How does a protein grip a surface crowded with carboxylates, which are costly to strip of water? That is the problem posed by this largely helical site on the target, a Rothia protein containing a putative MazG NTP pyrophosphohydrolase catalytic core domain. The binder is a nanobody. All structures and binding effects described here are computed predictions, with no measurement behind them.

Target sequence: MLKNDDYVYDMRDDDYYPPHLVQKVADELRKFDELLEAGERDPQKIQARADEVTKNINTLADEFDEEDSEIETVARESIAETFYLILKEYGLEEDFDIEELIAERDW

Starting nanobody: DVQLVESGGGLVQAGGSLRLSCAASGFTFSDYDMYWGRQAPGKGREWVSDIRFINGPTLYASSVKGRFTISRDNAKNTLYLQMNNLKPEDTALYYCVKWRMDSSGKIDKVWGQGTQVTVSS

Structure prediction before any mutation:
């Protein structure tokens, strides 16, 4: 599994994002990592977990707005990159298109 | 005309060490994440280690943690992989990759040609 600080690293390193909200995004991405660490390899189940995580991150966008922040280009790239890094750890990066994996995003 | 040229491979005895280099040109090296991958005979490609362009955070596959160290020198446009305590199962073609993810989830990747590492028992 990735280290806690490796989830959405570019958001953690940026004062623009409230640290407690960044940790909530990281915690959602950790759920995806945990599924793969547990050995799940069915593409439909992997996609379903990615959808759940993505939808939960969608709901966090309102919390960012309330604290004068936003899930914007840097955050979008960091989130997408974290999915890719997780897939690479388990050798799955060639099996999924990230754009399709996170298609449920509204950010 | 992006180019990635790996070097430093060779034949080494188990327990030995090698240092791989990847010379980069044709792009702003410091703006891209880099990783090493490898491909053993008759096997698929395997990700080995990743280094981020910002502050250089590093990630390692579990099979190489504690033995391999990825680094970069942005002034020299060069990526490195220090490989210690080499094992026969580390025998593979090692290649570097430049990559970057955009906000839509598209990945821009360019591969090097690779350098062969052969570890004898």

Numbering runs sequentially along each chain, without an antibody scheme. Each trial edits the parent, meaning the best nanobody so far.

Problem: G105, in CDR3, only grazes target A80, I98 and E99. Does the G105F variant bind more tightly than the parent?

Solution: Yes, it is predicted to, and the edit is kept. The ring lies against target R76, A80, I98, E99, I102 and R105, though binder S104 loses its backbone hydrogen bond to that last arginine. Filling space that glycine leaves empty probably outweighs the loss.

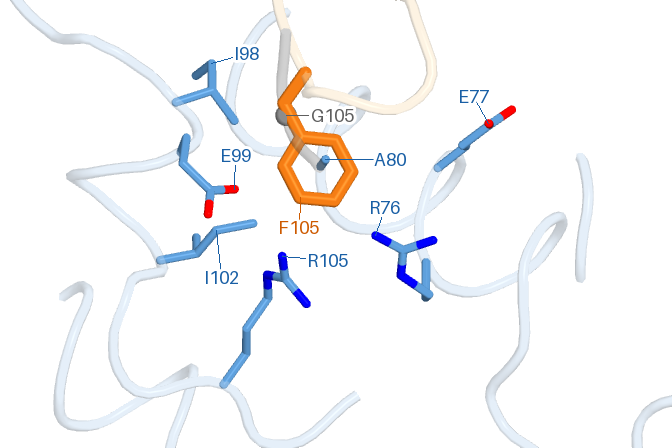
G105F, with the old residue in gray, the new side chain in orange, and target R76, A80, I98, E99, I102 and R105 in blue. Here and below, any dashes link polar atoms that lie close in one sampled model; the description keeps to bonds found in a majority of the models.

Problem: M101, in CDR3, rests on target A80, E81, Y84 and I98. How would M101F change the interaction?

Solution: It is expected to weaken it, so methionine stays. Phenylalanine touches the same residues, and the contacts alone don't explain the drop. A flexible chain may fit here better than a rigid ring.

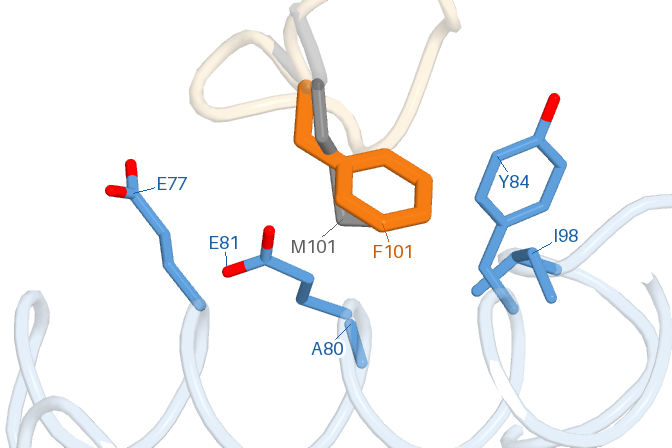
M101F beside target A80, E81, Y84 and I98.

Problem: P57, in CDR2, leans on target Y9. Which direction does binding move with P57H?

Solution: Sharply upward in the prediction, and this variant becomes the parent. Histidine keeps the Y9 contact, reaches target D5 and hydrogen-bonds to target D6. Nearby, binder I54 settles against Y9 and binder N55 bonds to target D13. The imidazole probably helps by offering both a packing surface and a hydrogen-bond donor, which proline lacks.

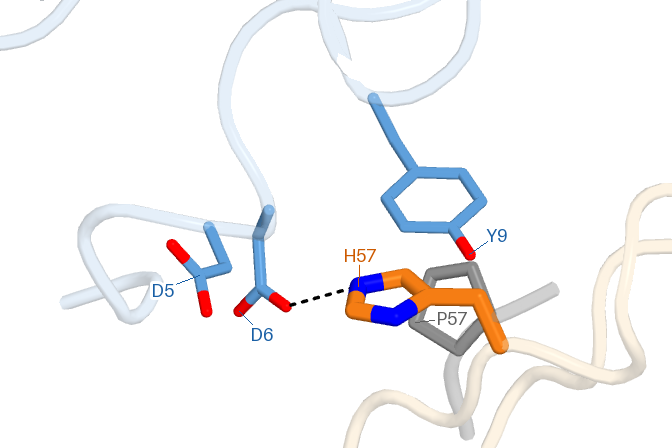
P57H with target D5, D6 and Y9.

Problem: R52, in CDR2, forms salt bridges with target D10 and E81. Does the R52Y variant hold the target more tightly than the parent does?

Solution: No, predicted binding is far weaker, and arginine stays. Tyrosine lies against target Y9 and L85, while binder I54 loses touch with Y9. The new packing apparently cannot replace charge pairing with the acids.

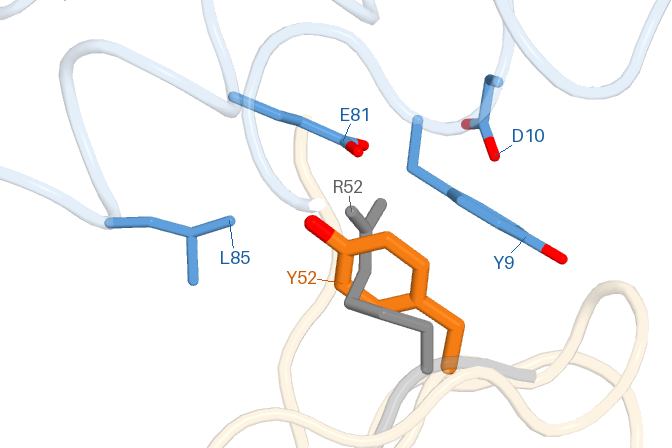
R52Y among target Y9, D10, E81 and L85.

Problem: K109, in CDR3, makes a salt bridge with target E94. What would K109N do to the interaction?

Solution: Likely nothing, as modelled binding is about the same, and the parent is retained. Asparagine only brushes target Y84, and binder D50 picks up contact with target L85. The lost bridge seems to contribute little, perhaps because water competes for both charges.

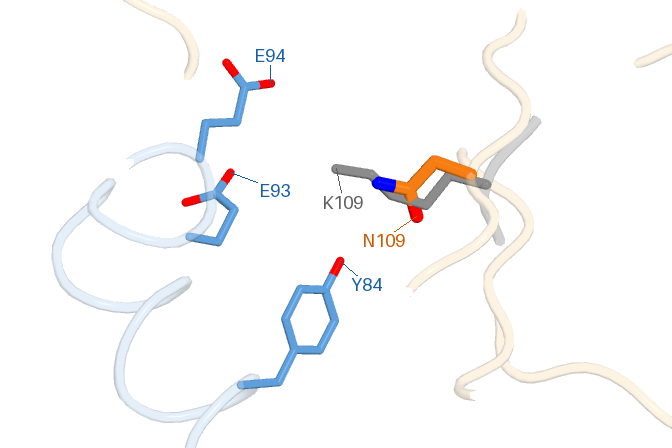
K109N near target Y84, E93 and E94.

Problem: S104, in CDR3, scarcely reaches target E99. Which way does binding move with S104F?

Solution: Nowhere; the prediction stays about flat, and serine remains. Phenylalanine makes the same glancing contact, so its ring probably finds nothing to bury itself against.

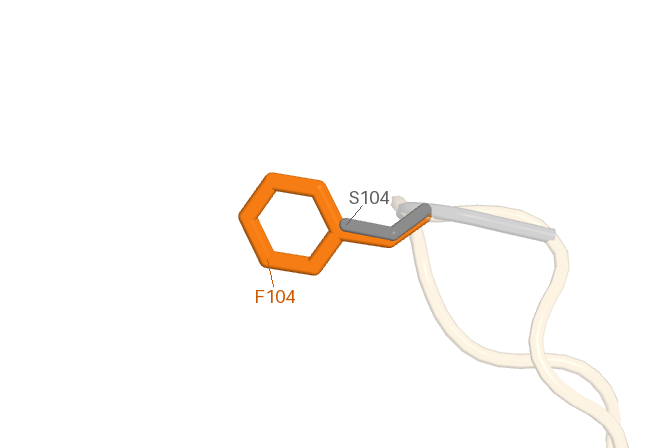
S104F, with no target residue close enough to be drawn.

Problem: Binder R52 still pairs with target D10 and E81. Does the R52F variant bind more tightly than the parent?

Solution: No, it is predicted to bind less tightly and is set aside. The ring touches target L85, but the arginine's bridges vanish. Binder M101 gains contact with target Y84, and binder K109 a bridge to target E93. As with tyrosine, losing the positive charge is the likely cost.

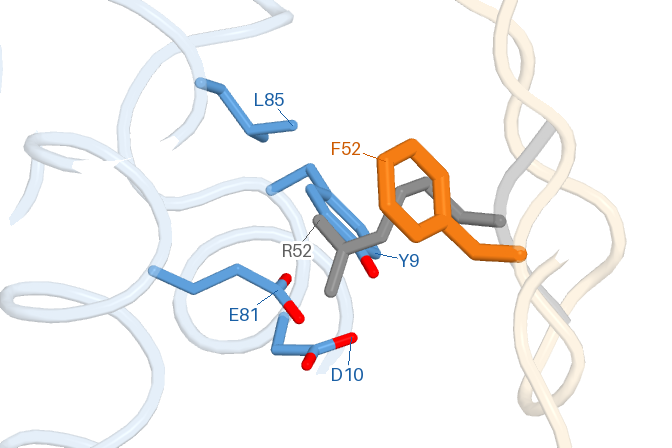
R52F among target Y9, D10, E81 and L85.

Problem: S103, in CDR3, makes only faint contact with target E77. How would S103H change the interaction?

Solution: Hardly at all, according to the prediction, so the parent stands. Histidine does hydrogen-bond to E77, but that bond may merely replace ones both groups would otherwise make with water.

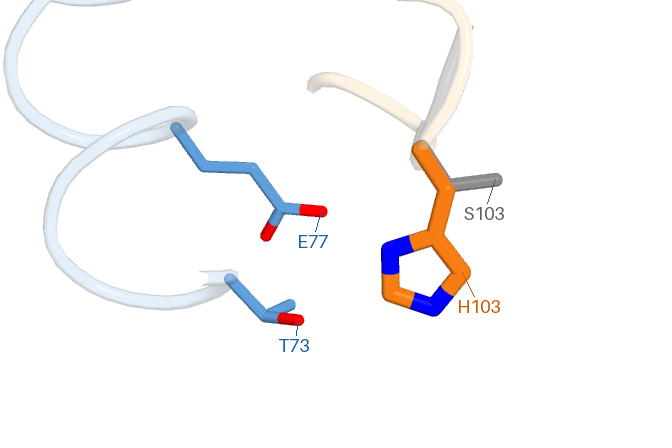
S103H near target T73 and E77.

Problem: I54, in CDR2, sits against target Y9, D10 and D13. In which direction does I54W move binding?

Solution: Downward, as computed, and isoleucine stays. Tryptophan touches and hydrogen-bonds to D10 but gives up the other contacts, and binder N55 switches its hydrogen bond from target D13 to D10. The bulky indole may disturb how the loop sits along this helix.

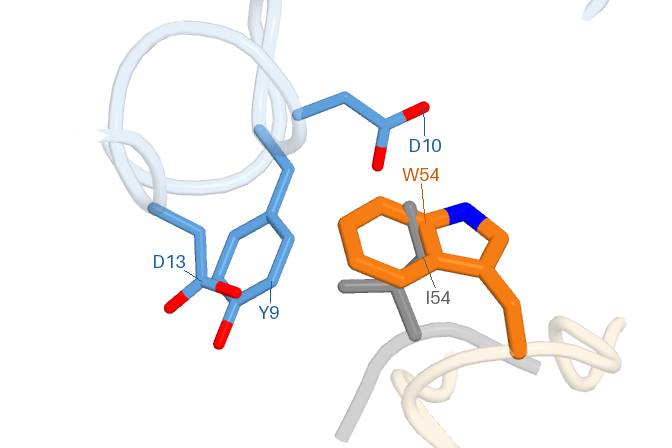
I54W beside target Y9, D10 and D13.

Problem: Binder H57 touches target D5 and Y9 and hydrogen-bonds to target D6. Is the H57A variant a tighter binder than the parent?

Solution: No, its predicted binding is much weaker, and histidine is retained. Alanine has no lasting contact with the target, and binder N55 loses its bond to target D13. A methyl group is presumably too short to span the gap, and it cannot donate a hydrogen bond.

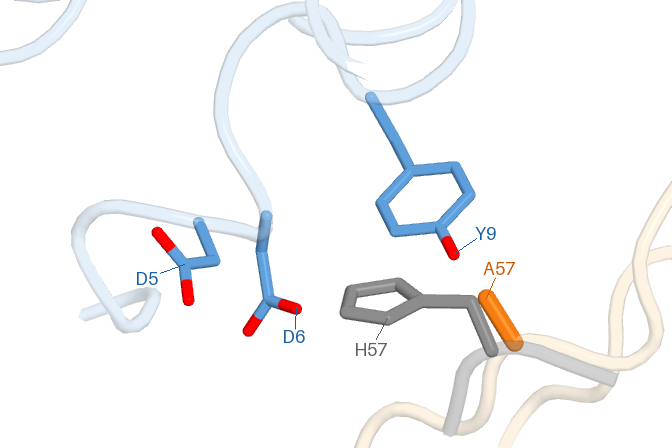
H57A with target D5, D6 and Y9.

Problem: H57L puts a branched hydrocarbon in place of the same histidine, which meets target D5, D6 and Y9. How would the interaction change?

Solution: It is predicted to weaken greatly, so the edit is dropped. Leucine touches only D6, with no hydrogen bond, and binder N55 again lets go of target D13. Nonpolar bulk against a carboxylate is probably a poor substitute for a polar ring.

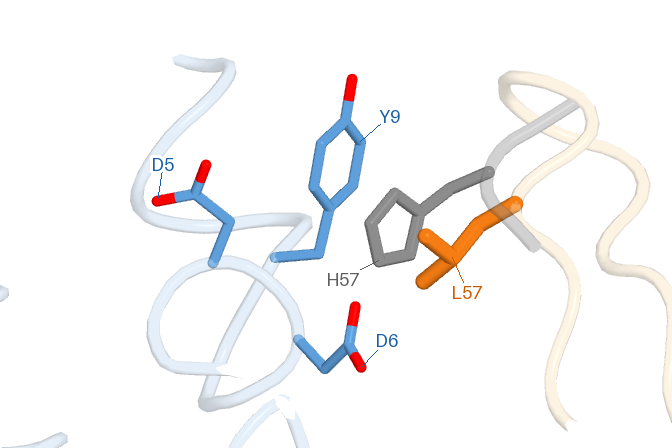
H57L with target D5, D6 and Y9.

Problem: D50, in CDR2, forms a salt bridge with target K88. Which direction does binding move with D50W?

Solution: Steeply downward in the model, and aspartate stays. Tryptophan lies on target Y84 and L85, while binder W99 loses contact with L85 and binder W47 with target E89. Binder Y35 now hydrogen-bonds to K88. The lost charge pair and crowding by the indole are both plausible causes.

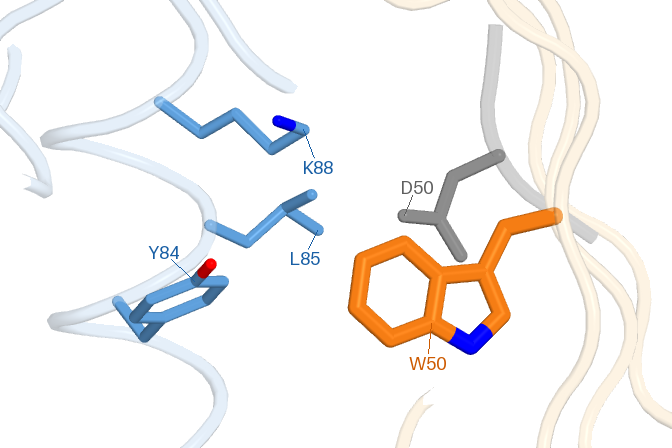
D50W beside target Y84, L85 and K88.

Problem: L59, in CDR2, nestles against target D6 and L85. Does the L59R variant bind more tightly than the parent?

Solution: No, it is expected to bind far less tightly, and leucine remains. Arginine keeps both contacts and adds a salt bridge to target E81, but binder I54 parts from target Y9 and binder N55 from target D13. Accommodating a longer, more polar side chain may cost more than the bridge returns.

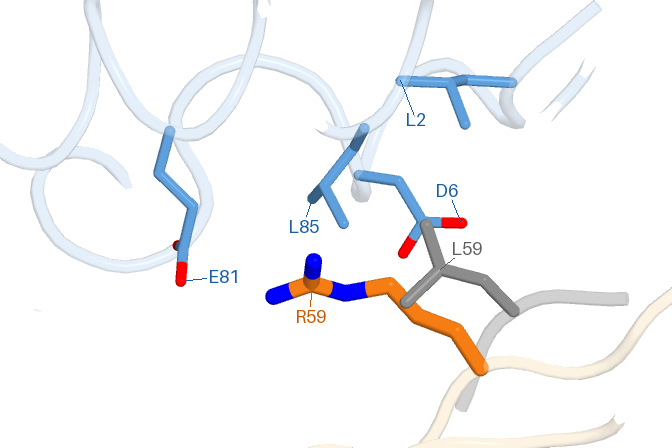
L59R among target L2, D6, E81 and L85.

Problem: Binder H57 lies against target D5 and Y9 while bonding to target D6. What effect would H57W have on the interaction?

Solution: A large weakening is predicted, and the parent is unchanged. Tryptophan still bonds to D6 and touches Y9, but the D5 contact goes, as does that of binder I54 with Y9. A ring with a donor is apparently not enough, and size probably matters too.

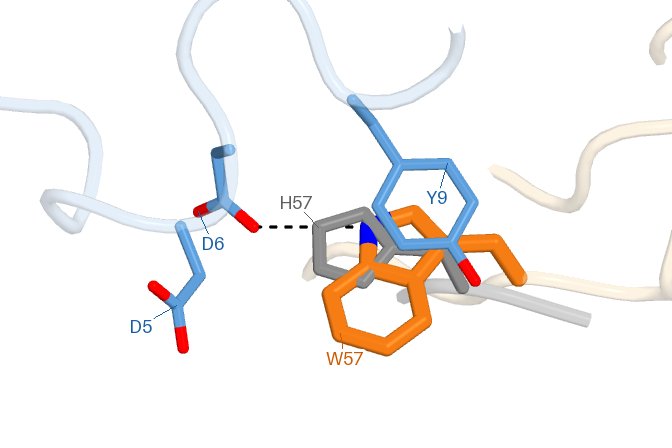
H57W with target D5, D6 and Y9.

Problem: W99, in CDR3, covers target E81, Y84 and L85. Which way does binding move with W99E?

Solution: Upward, by prediction, and the edit is carried forward. The new glutamate touches and hydrogen-bonds to Y84 and forms a salt bridge with target K88. Binder R52 loses its bridge to target D10, touches target Y9 and comes near the like charge of K88. Pairing with the target's tyrosine and lysine seems to be worth more than the indole's packing.

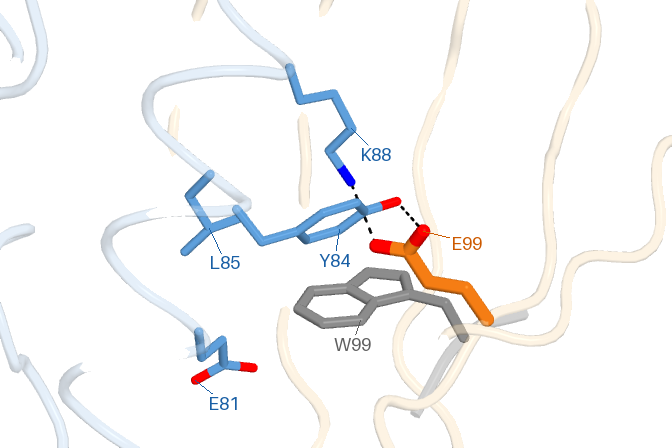
W99E beside target E81, Y84, L85 and K88.

Problem: In this parent, binder L59 contacts target L2 and D6. Does the L59Y variant bind more tightly?

Solution: No, computed binding is weaker, so leucine stays. Tyrosine keeps D6 but trades L2 for target L85. Binder R52 regains its bridge to target D10, while binder N55 loses its bond to target D13. As with arginine here, a larger polar residue may unsettle CDR2.

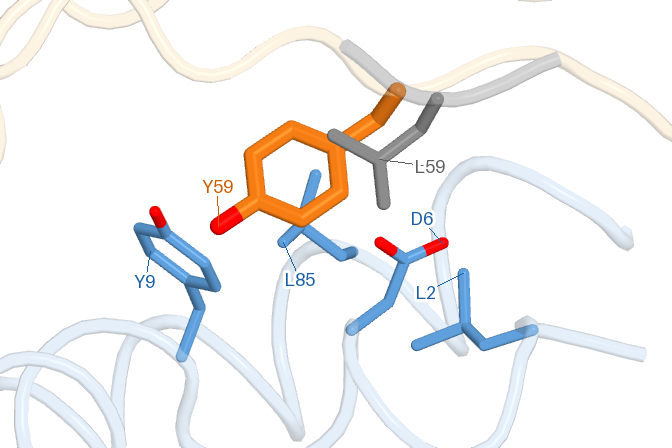
L59Y among target L2, D6, Y9 and L85.

Problem: Binder H57 now hydrogen-bonds to target D6 and rests on target Y9. How would H57R change the interaction?

Solution: It is predicted to weaken it severely, and histidine stays. Arginine forms a salt bridge with D6 and still touches Y9, while binder L59 loses target L2. These contacts hardly account for so large a drop. Taken together, the variants here suggest a need for histidine's compact shape as well as its hydrogen bond.

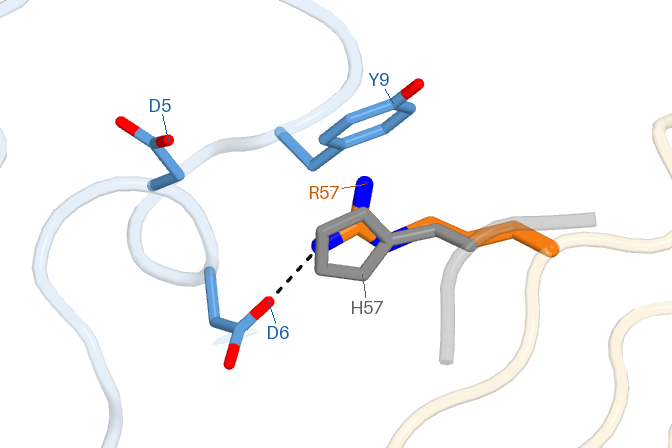
H57R with target D5, D6 and Y9.

Problem: Binder S104 still only skims target E99. Where does binding go with S104Y?

Solution: Nowhere much; predicted binding stays level, and the parent is kept. Tyrosine is just as marginal a contact, although binder S103 gains a hydrogen bond to target E77. This position probably faces mostly solvent.

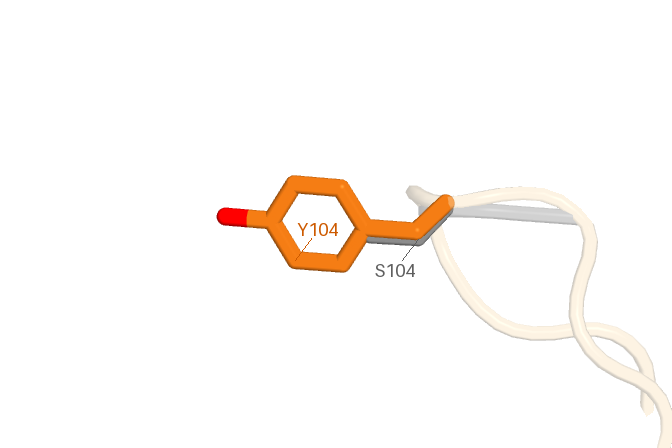
S104Y, with no target residue near enough to be drawn.

The best design overall carries G105F, P57H and W99E. It is predicted to bind far more tightly than the starting nanobody, and its interface is modelled with confidence.

Final nanobody: DVQLVESGGGLVQAGGSLRLSCAASGFTFSDYDMYWGRQAPGKGREWVSDIRFINGHTLYASSVKGRFTISRDNAKNTLYLQMNNLKPEDTALYYCVKERMDSSFKIDKVWGQGTQVTVSS

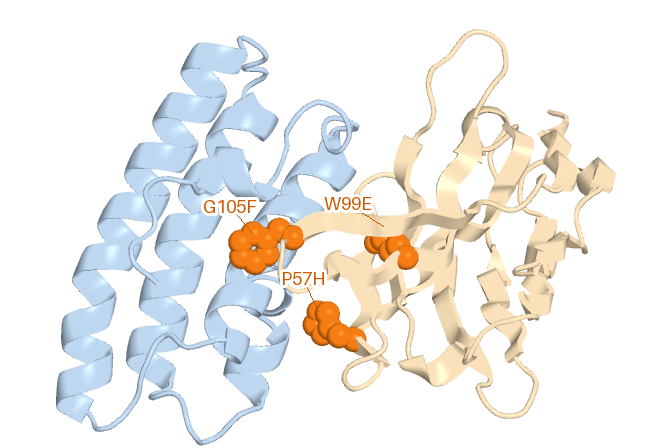
The final complex, with the target in pale blue, the binder in pale orange and the side chains that differ from the start as orange spheres.

What does this target want from a binder? In CDR2, the predictions favor histidine at 57 against target D6 and Y9, arginine at 52 to pair with target E81, and aspartate at 50 facing target K88. Medium-sized aliphatic side chains are preferred at binder positions 54 and 59. In CDR3, they favor glutamate at 99 for target Y84 and K88, flexible methionine at 101, and phenylalanine at 105 to cover the patch around target A80, I98 and I102. Binder positions 103, 104 and 109 are largely indifferent to the edits tried.

The predictions argue against replacing the charged binder residues at 50 and 52 with aromatics, putting rings at 54, 59 or 101, and giving up histidine at 57. Nor do they reward adding positive charge simply because the target is acidic: arginine at 57 or 59 makes a salt bridge yet greatly weakens modelled binding, whereas an added acid helps where it meets the target's lysine.